# Nanobody design against a bacterial RelE/ParE family toxin

Target, a type II toxin-antitoxin system RelE/ParE family toxin: MRRTVVLSPDAVRQFRKLRAAERARVRDAMEASLANDDALVESRNRFRLRRPSEAAEFEFRIGDVRVFYRVAGRVVQVVLIGKKRGSSLVIEGKRFIL

Starting nanobody, numbered sequentially like the target: QVQLQESGGGLVQAGGSLRLSCAASGQTYSIGAMGWFRQAPGKEREFVALIRLSSGDTYYADSVQGRFTISRDNAETTVYLQMNSLKPEDTAVYYCAAALKVNKGPVIVFEYWGQGTQVTVSS

Predicted starting complex, target first:
Amino acid sequence: MRRTVVLSPDAVRQFRKLRAAERARVRDAMEASLANDDALVESRNRFRLRRPSEAAEFEFRIGDVRVFYRVAGRVVQVVLIGKKRGSSLVIEGKRFIL
Amino acid sequence: QVQLQESGGGLVQAGGSLRLSCAASGQTYSIGAMGWFRQAPGKEREFVALIRLSSGDTYYADSVQGRFTISRDNAETTVYLQMNSLKPEDTAVYYCAAALKVNKGPVIVFEYWGQGTQVTVSS
């Protein structure tokens, strides 16, 4: 099944704050790993969240970048993008303990 | 470079219908996809529907699948959202969005946004 990946407005802002090389790598990784049936399959880089929410069910890891998403039929909705900094997740300058 | 203007919002009773329009102006030849998002009070803006302008392929959020239809008029670079069987939960500000043709793969990043149009569905 081929899917489209749509970034939420929050995720678009967070994506734009990545460096250009990071943005390119993240976009390519989402295309390769999320825009297909693999988006629902856990792997070394894709994990079901331990505490899923209405917005996000999965985490995709690309280096220190973290992409949080859910899958609804033919659409992968990316809801947040952040970066791991030590034991924390940083999203738009705010720290969250992982 | 691209401006988007929504219209067609309003007040409607549950079970009713509305059609939203989004007119694009400016460098419209550069648009590769258009879509709709919505934001209810106290909630984050969420995806509703999109159409790829080159292929006509359409995609919908599960919550609106079968009730909403996105369509287009390429002559004026206008997209429509036909909303049928409206529910109070559909009450939100609806935003039109556009993504440039450089977004060729399955990953769509919407970069241009309209001002929004209010849809209120009373019970």
């Amino acid at each position: 099944m081929r899917r489209t990946v749509v970034l939420s407005p929050d995720a678009v802002r967070q994506f734009r704050k990545l460096r250009a090389a990071e943005r390119a790598r993240v976009r390519d990784a989402m295309e390769a790993s999320l825009a297909n049936d693999d988006a629902l399959v856990e792997s070394r880089n894709r994990f079901r969240l331990r505490r899923p929410s209405e917005a996000a069910e999965f985490e995709f890891r690309i280096g220190d970048v973290r992409v949080f998403y859910r899958v609804a039929g033919r659409v992968v909705q990316v809801v947040l993008i952040g970066k791991k900094r030590g034991s924390s997740l940083v999203i738009e300058g705010k720290r969250f303990i992982l | 470079q691209v401006q988007l203007q929504e219209s067609g919002g309003g007040l409607v009773q549950a079970g009713g219908s509305l059609r939203l329009s989004c007119a694009a102006s400016g460098q419209t030849y550069s648009i590769g996809a258009m879509g709709w998002f919505r934001q209810a009070p106290g909630k984050e803006r969420e995806f509703v529907a999109l159409i790829r302008l080159s292929s006509g392929d359409t995609y919908y959020a599960d919550s609106v699948q079968g009730r909403f239809t996105i369509s287009r008029d390429n002559a004026e670079t206008t997209v429509y959202l036909q909303m049928n069987s409206l529910k109070p939960e559909d009450t939100a500000v609806y935003y039109c969005a556009a993504a440039l043709k450089v977004n060729k793969g399955p990953v769509i990043v919407f970069e241009y946004w309209g001002q929004g149009t209010q849809v209120t569905v009373s019970s």

Nothing here was measured: all structures and outcomes are computed predictions.

## Trial 1

Problem: The reference, meaning the best design so far, is initially the starting nanobody. What does L50V+T58P in its CDR2 do to the predicted strength of the complex?

Solution: It weakens it. Binder L50 grazes target T4 and V6, and binder T58 grazes target R74. Neither replacement keeps a steady contact, and a new hydrogen bond from binder R52 to target T4 apparently cannot compensate.

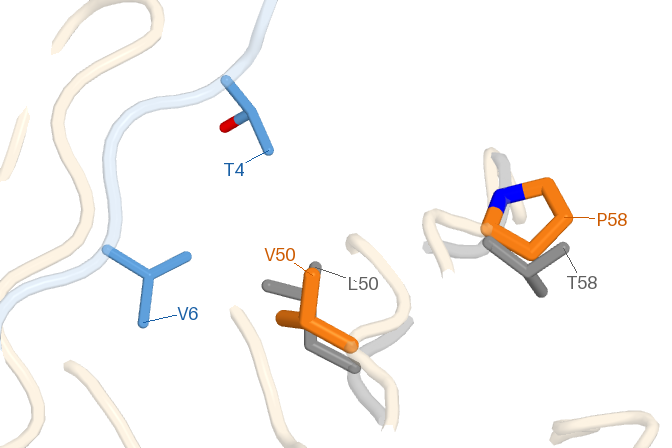
L50V+T58P near target T4 and V6, with old side chains gray, new ones orange and target residues blue. Here and below, any dashes link polar atoms that lie close in one sampled model; the description keeps to bonds found in a majority of the models.

## Trial 2

Problem: Would L50K+Y59N in CDR2 be a step backward?

Solution: No, predicted binding stands still, so the reference stays. Binder Y59 packs against target T4, R74 and V75. Asparagine keeps V75 and hydrogen-bonds to T4, perhaps offsetting the lost ring, while K50 only brushes T4.

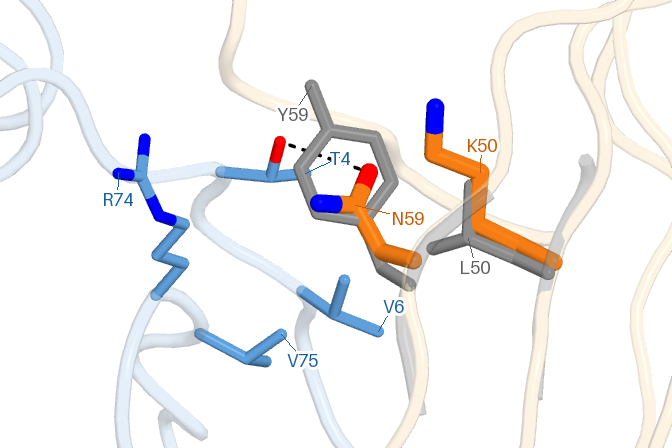
L50K+Y59N with target T4, V6, R74 and V75.

## Trial 3

Problem: With Y59K, would the binder hold the target more firmly?

Solution: No, about as firmly in the model, and the change is not kept. Lysine retains packing on target T4 but loses R74 and V75, suggesting that the ring is dispensable.

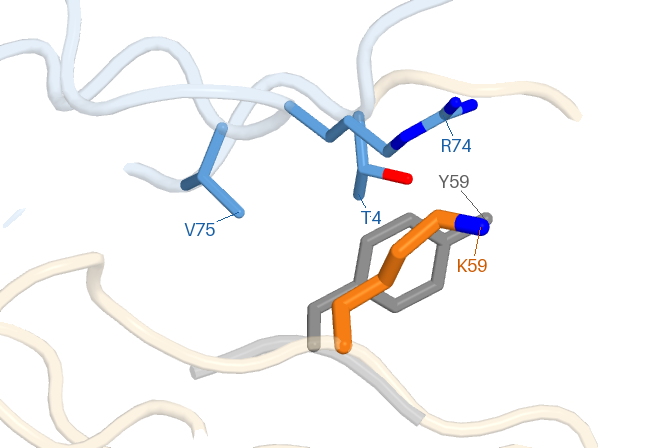
Y59K with target T4, R74 and V75.

## Trial 4

Problem: Will the target be bound less tightly after P106I+V107I in CDR3?

Solution: Yes, less tightly, as predicted. I107 keeps valine's contacts, but I106 loses target A35. Framework residues F37 and R45 also leave target P9, and F47 leaves V6, so the added bulk may shift the binder's seating.

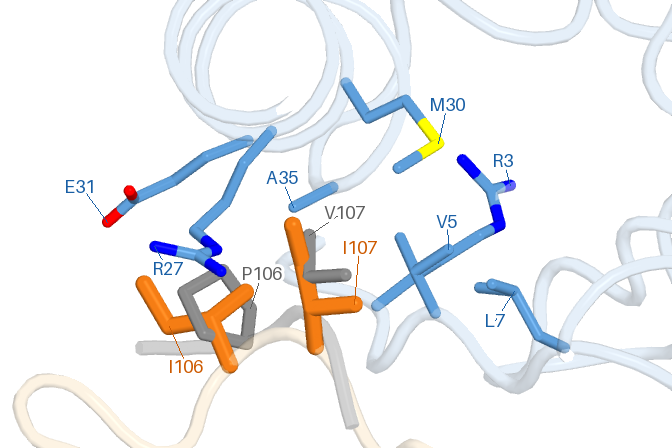
P106I+V107I with target V5, R27, M30, E31 and A35.

## Trial 5

Problem: Does F110Y+E111Q in CDR3 give better affinity than the reference has?

Solution: No, far poorer predicted affinity. Y110 still packs on target V6, but Q111 loses glutamate's contact with target R16. Removing a negative charge beside arginine is a plausible cost, though the added hydroxyl may also matter.

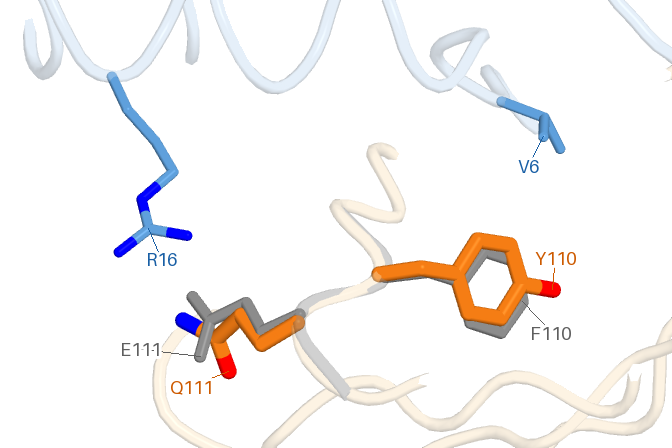
F110Y+E111Q with target V6 and R16.

## Trial 6

Problem: How would P106H alter engagement with the target?

Solution: It strengthens predicted engagement and becomes the reference. Position 106 keeps its backbone hydrogen bonds to target T4 and V5, while packing on E31 and A35 gives way to backbone hydrogen bonds from binder 106 and 107 to E31. Proline has no backbone NH, so replacing it probably helps the loop bond to this helix glutamate.

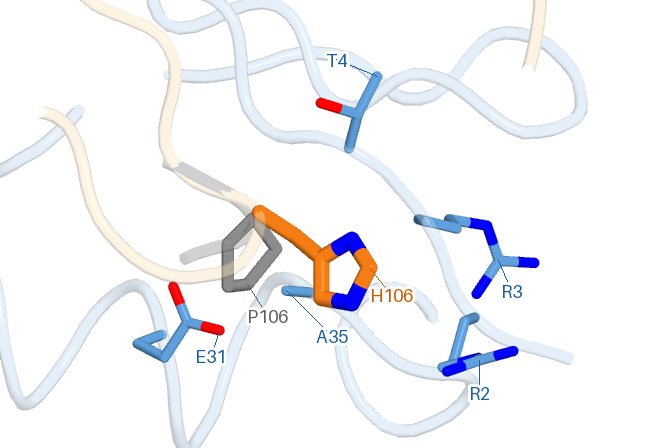
P106H with target T4, E31 and A35.

## Trial 7

Problem: What does S55D+H106N, spanning CDR2 and CDR3, do to the strength of the complex?

Solution: It strengthens the modelled complex, and both changes join the reference. N106 keeps histidine's backbone bonds and adds packing and a side-chain hydrogen bond to target E31. Position 55 has no steady contact before or after, but binder D57 gains a salt bridge with target R74. Neither change can be credited alone.

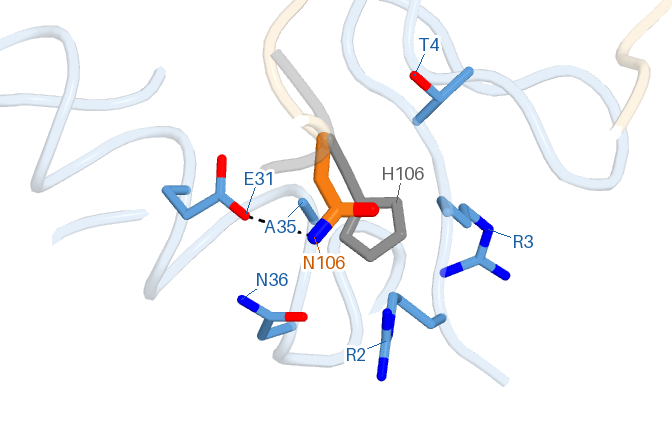
H106N with target T4, E31, A35 and N36.

## Trial 8

Problem: Would N106T+V109F in CDR3 be a step backward?

Solution: Yes, predicted binding worsens. T106 loses asparagine's contacts with target E31. Binder V109 sits against target L7, V12 and F15, whereas phenylalanine trades V12 for R27 and may be too large. Binder V107 also loses R27 and its backbone bond to E31.

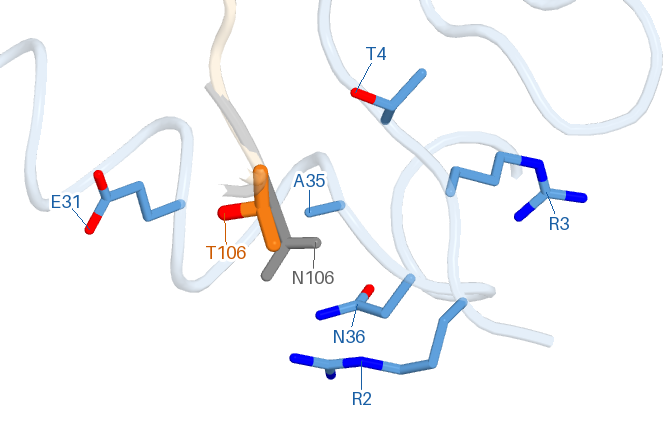
N106T with target T4, E31, A35 and N36.

## Trial 9

Problem: With L50R in CDR2 and I108F in CDR3, would the binder hold on more firmly?

Solution: No, less firmly in the model. R50 hydrogen-bonds to target T4, and F108 packs on T4 while keeping its backbone pairing with V5 and L7. However, binder F37 and R45 lose target P9, so the larger side chains may displace the framework.

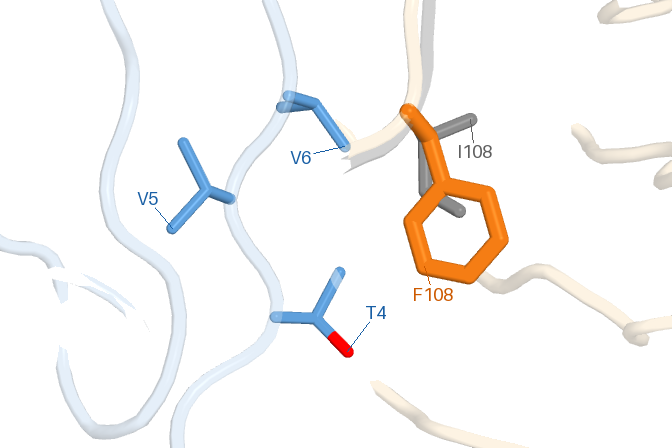
I108F with target T4, V5 and V6.

## Trial 10

Problem: Will the target be bound less tightly after F110L?

Solution: Yes, it is expected to be. Phenylalanine packs on target V6, whereas leucine only skims V6 and V12, and binder V109 loses target L7. A broad ring seems to cover this strand better.

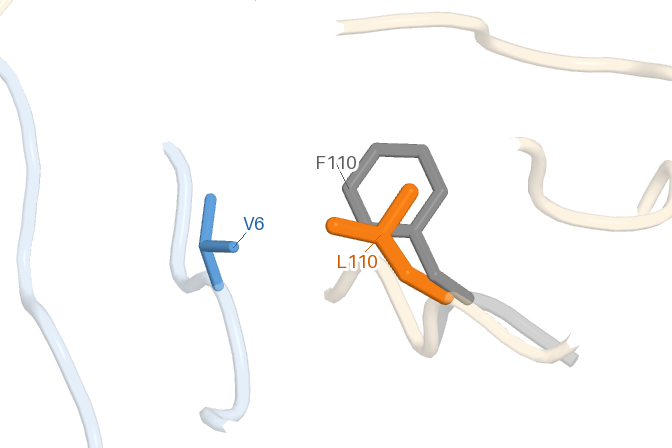
F110L with target V6.

## Trial 11

Problem: Does D57Y in CDR2 give better affinity than the reference has?

Solution: No, much poorer predicted affinity. The salt bridge to target R74 gives way to glancing contact with T4 and R74. Binder T58 also loses its backbone bond to R74, and N106 its bond to T4. The charge pair probably anchors CDR2 to this target loop.

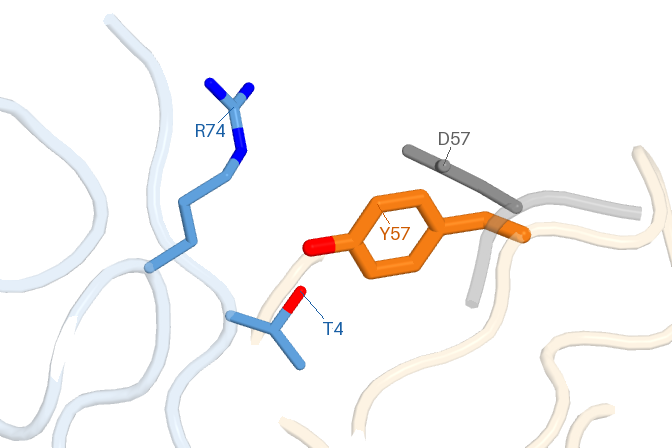
D57Y with target T4 and R74.

## Trial 12

Problem: How would D57L+N106R alter engagement with the target?

Solution: It greatly weakens predicted engagement. L57 loses the salt bridge to target R74. R106 packs on target R2, R3 and A35, but brings positive charge close to R2 and lacks asparagine's side-chain bond to E31. Either change could be costly.

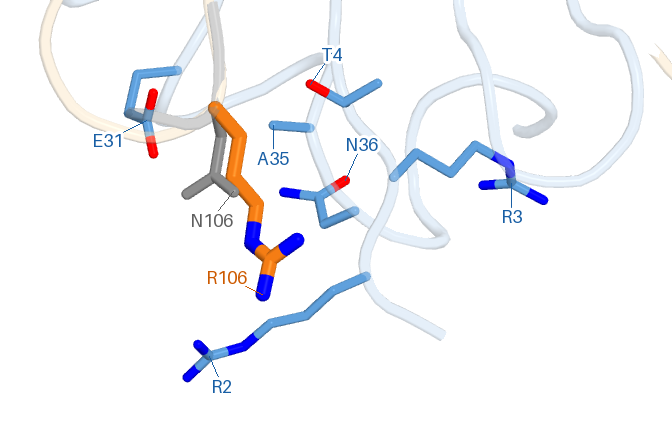
N106R with target R2, R3, E31 and A35.

## Trial 13

Problem: What does L50P+R52F in CDR2 do to the strength of the complex?

Solution: It weakens the modelled complex sharply. F52 removes a like-charge approach to target R2 but hardly reaches T4, and P50 has no steady contact. Binder T58 and D62 lose target R74 and A72, perhaps because proline distorts the strand leading into CDR2.

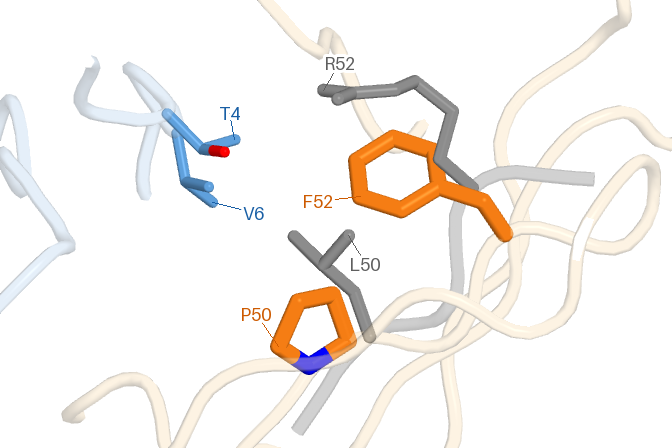
L50P+R52F with target T4 and V6.

## Trial 14

Problem: Would F110W be a step backward?

Solution: No, predicted binding stays about level, and the reference keeps F110. Tryptophan preserves packing on target V6 and adds hydrogen bonds to the L7 backbone and to R16. A larger ring evidently fits, but extra bonds do not guarantee a gain.

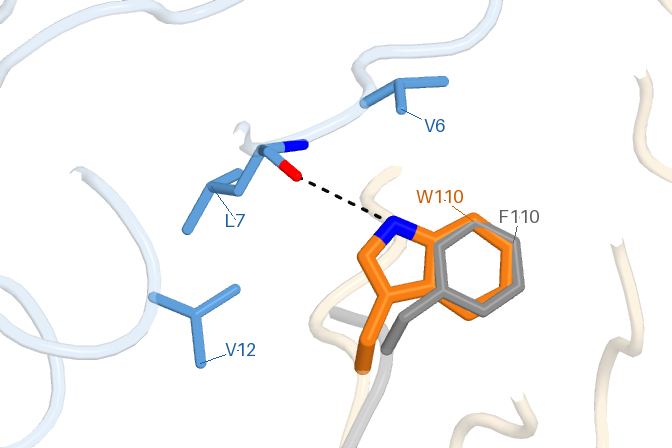
F110W with target V6, L7 and V12.

## Trial 15

Problem: With L50I, would the binder hold on more firmly?

Solution: No, less firmly in the model. Isoleucine packs on target V6, which leucine only grazes, but binder F47 loses V6. The branched side chain may displace a more useful contact.

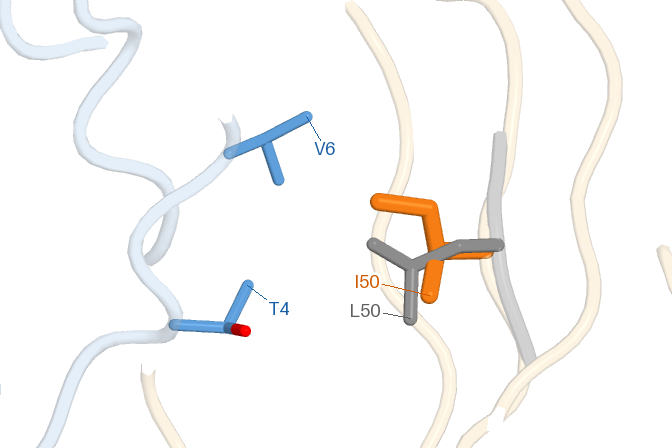
L50I with target T4 and V6.

## Trial 16

Problem: Will the target be bound less tightly after I108R?

Solution: Yes, the prediction is looser binding. Backbone pairing with target V5 and L7 survives, binder F37 gains target V6, and N106 loses packing on E31. These small shifts do not clearly explain the result.

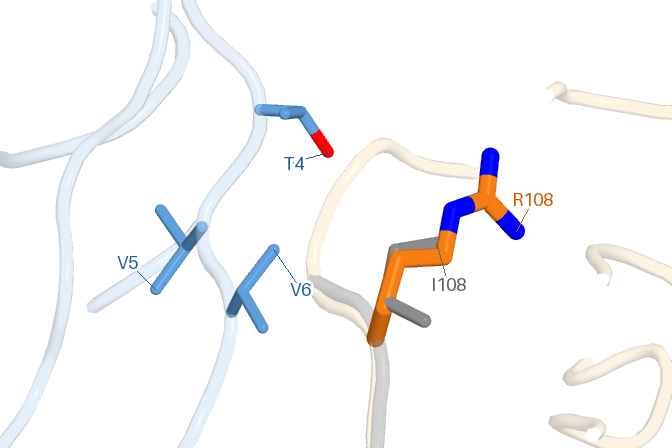
I108R with target T4, V5 and V6.

## Trial 17

Problem: Does V109T+F110Y give better affinity than the reference has?

Solution: No, far poorer predicted affinity. T109 keeps target L7 but loses V12 and F15, as might be expected of a hydroxyl in a hydrophobic patch. Y110 still packs on V6, yet appears in both this large drop and that of trial 5, so it may share the blame.

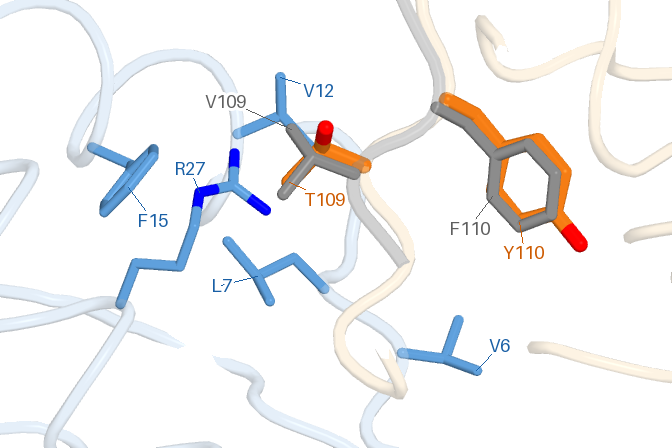
V109T+F110Y with target V6, L7, V12 and F15.

## Trial 18

Problem: How would D57N+N106T alter engagement with the target?

Solution: It weakens predicted engagement. N57 resembles aspartate in shape but is uncharged, and the salt bridge to target R74 fades to slight contact. T106 keeps packing and a side-chain bond to target E31 but loses its backbone bond to it. Both losses may contribute.

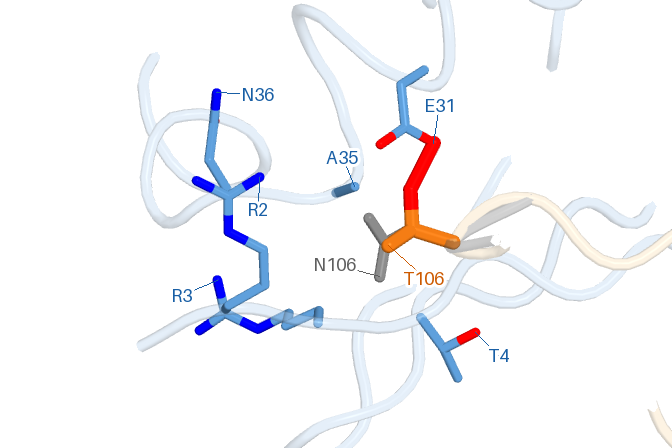
N106T with target T4, E31, A35 and N36.

## What this target wants

The best design comes from trial 7 and differs from the start by S55D+P106N. It is predicted to bind far better, with a confidently modelled interface.

Final nanobody: QVQLQESGGGLVQAGGSLRLSCAASGQTYSIGAMGWFRQAPGKEREFVALIRLSDGDTYYADSVQGRFTISRDNAETTVYLQMNSLKPEDTAVYYCAAALKVNKGNVIVFEYWGQGTQVTVSS

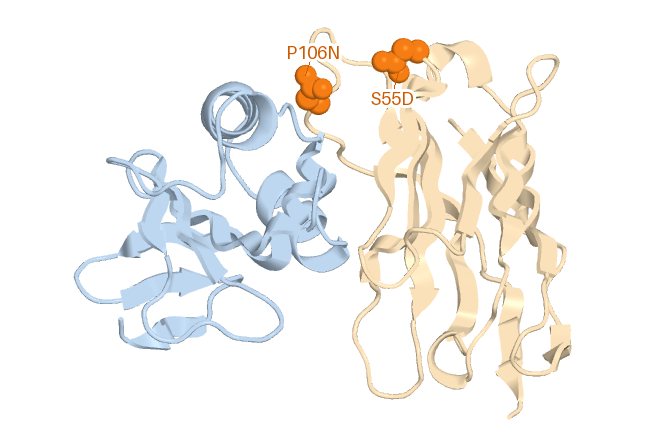
The final complex, with the target pale blue, the binder pale orange and side chains that differ from the start as orange spheres.

The predictions favor a CDR3 whose backbone pairs with the target strand at V5 and L7, through binder 106 and 108. They favor a hydrogen-bonding residue at 106, with asparagine engaging target E31 in the best design. Compact hydrophobic residues suit 107 to 109, with V109 against target L7, V12 and F15, and phenylalanine or tryptophan at 110 covers target V6.

They also favor acidic side chains facing target arginines: D57 for R74 and, less certainly, E111 for R16. Framework F37, R45 and W113 cover target P9, and F47 covers V6 and V75. Binder 59 tolerates polar replacements, while leucine remains unsurpassed at 50.

The predictions argue against removing the charge at 57, or placing isoleucine at 50, arginine at 108 or leucine at 110. On the weaker evidence of paired changes, they also disfavor proline at 50 or 58, arginine at 106, polar or bulky residues at 109 and tyrosine at 110.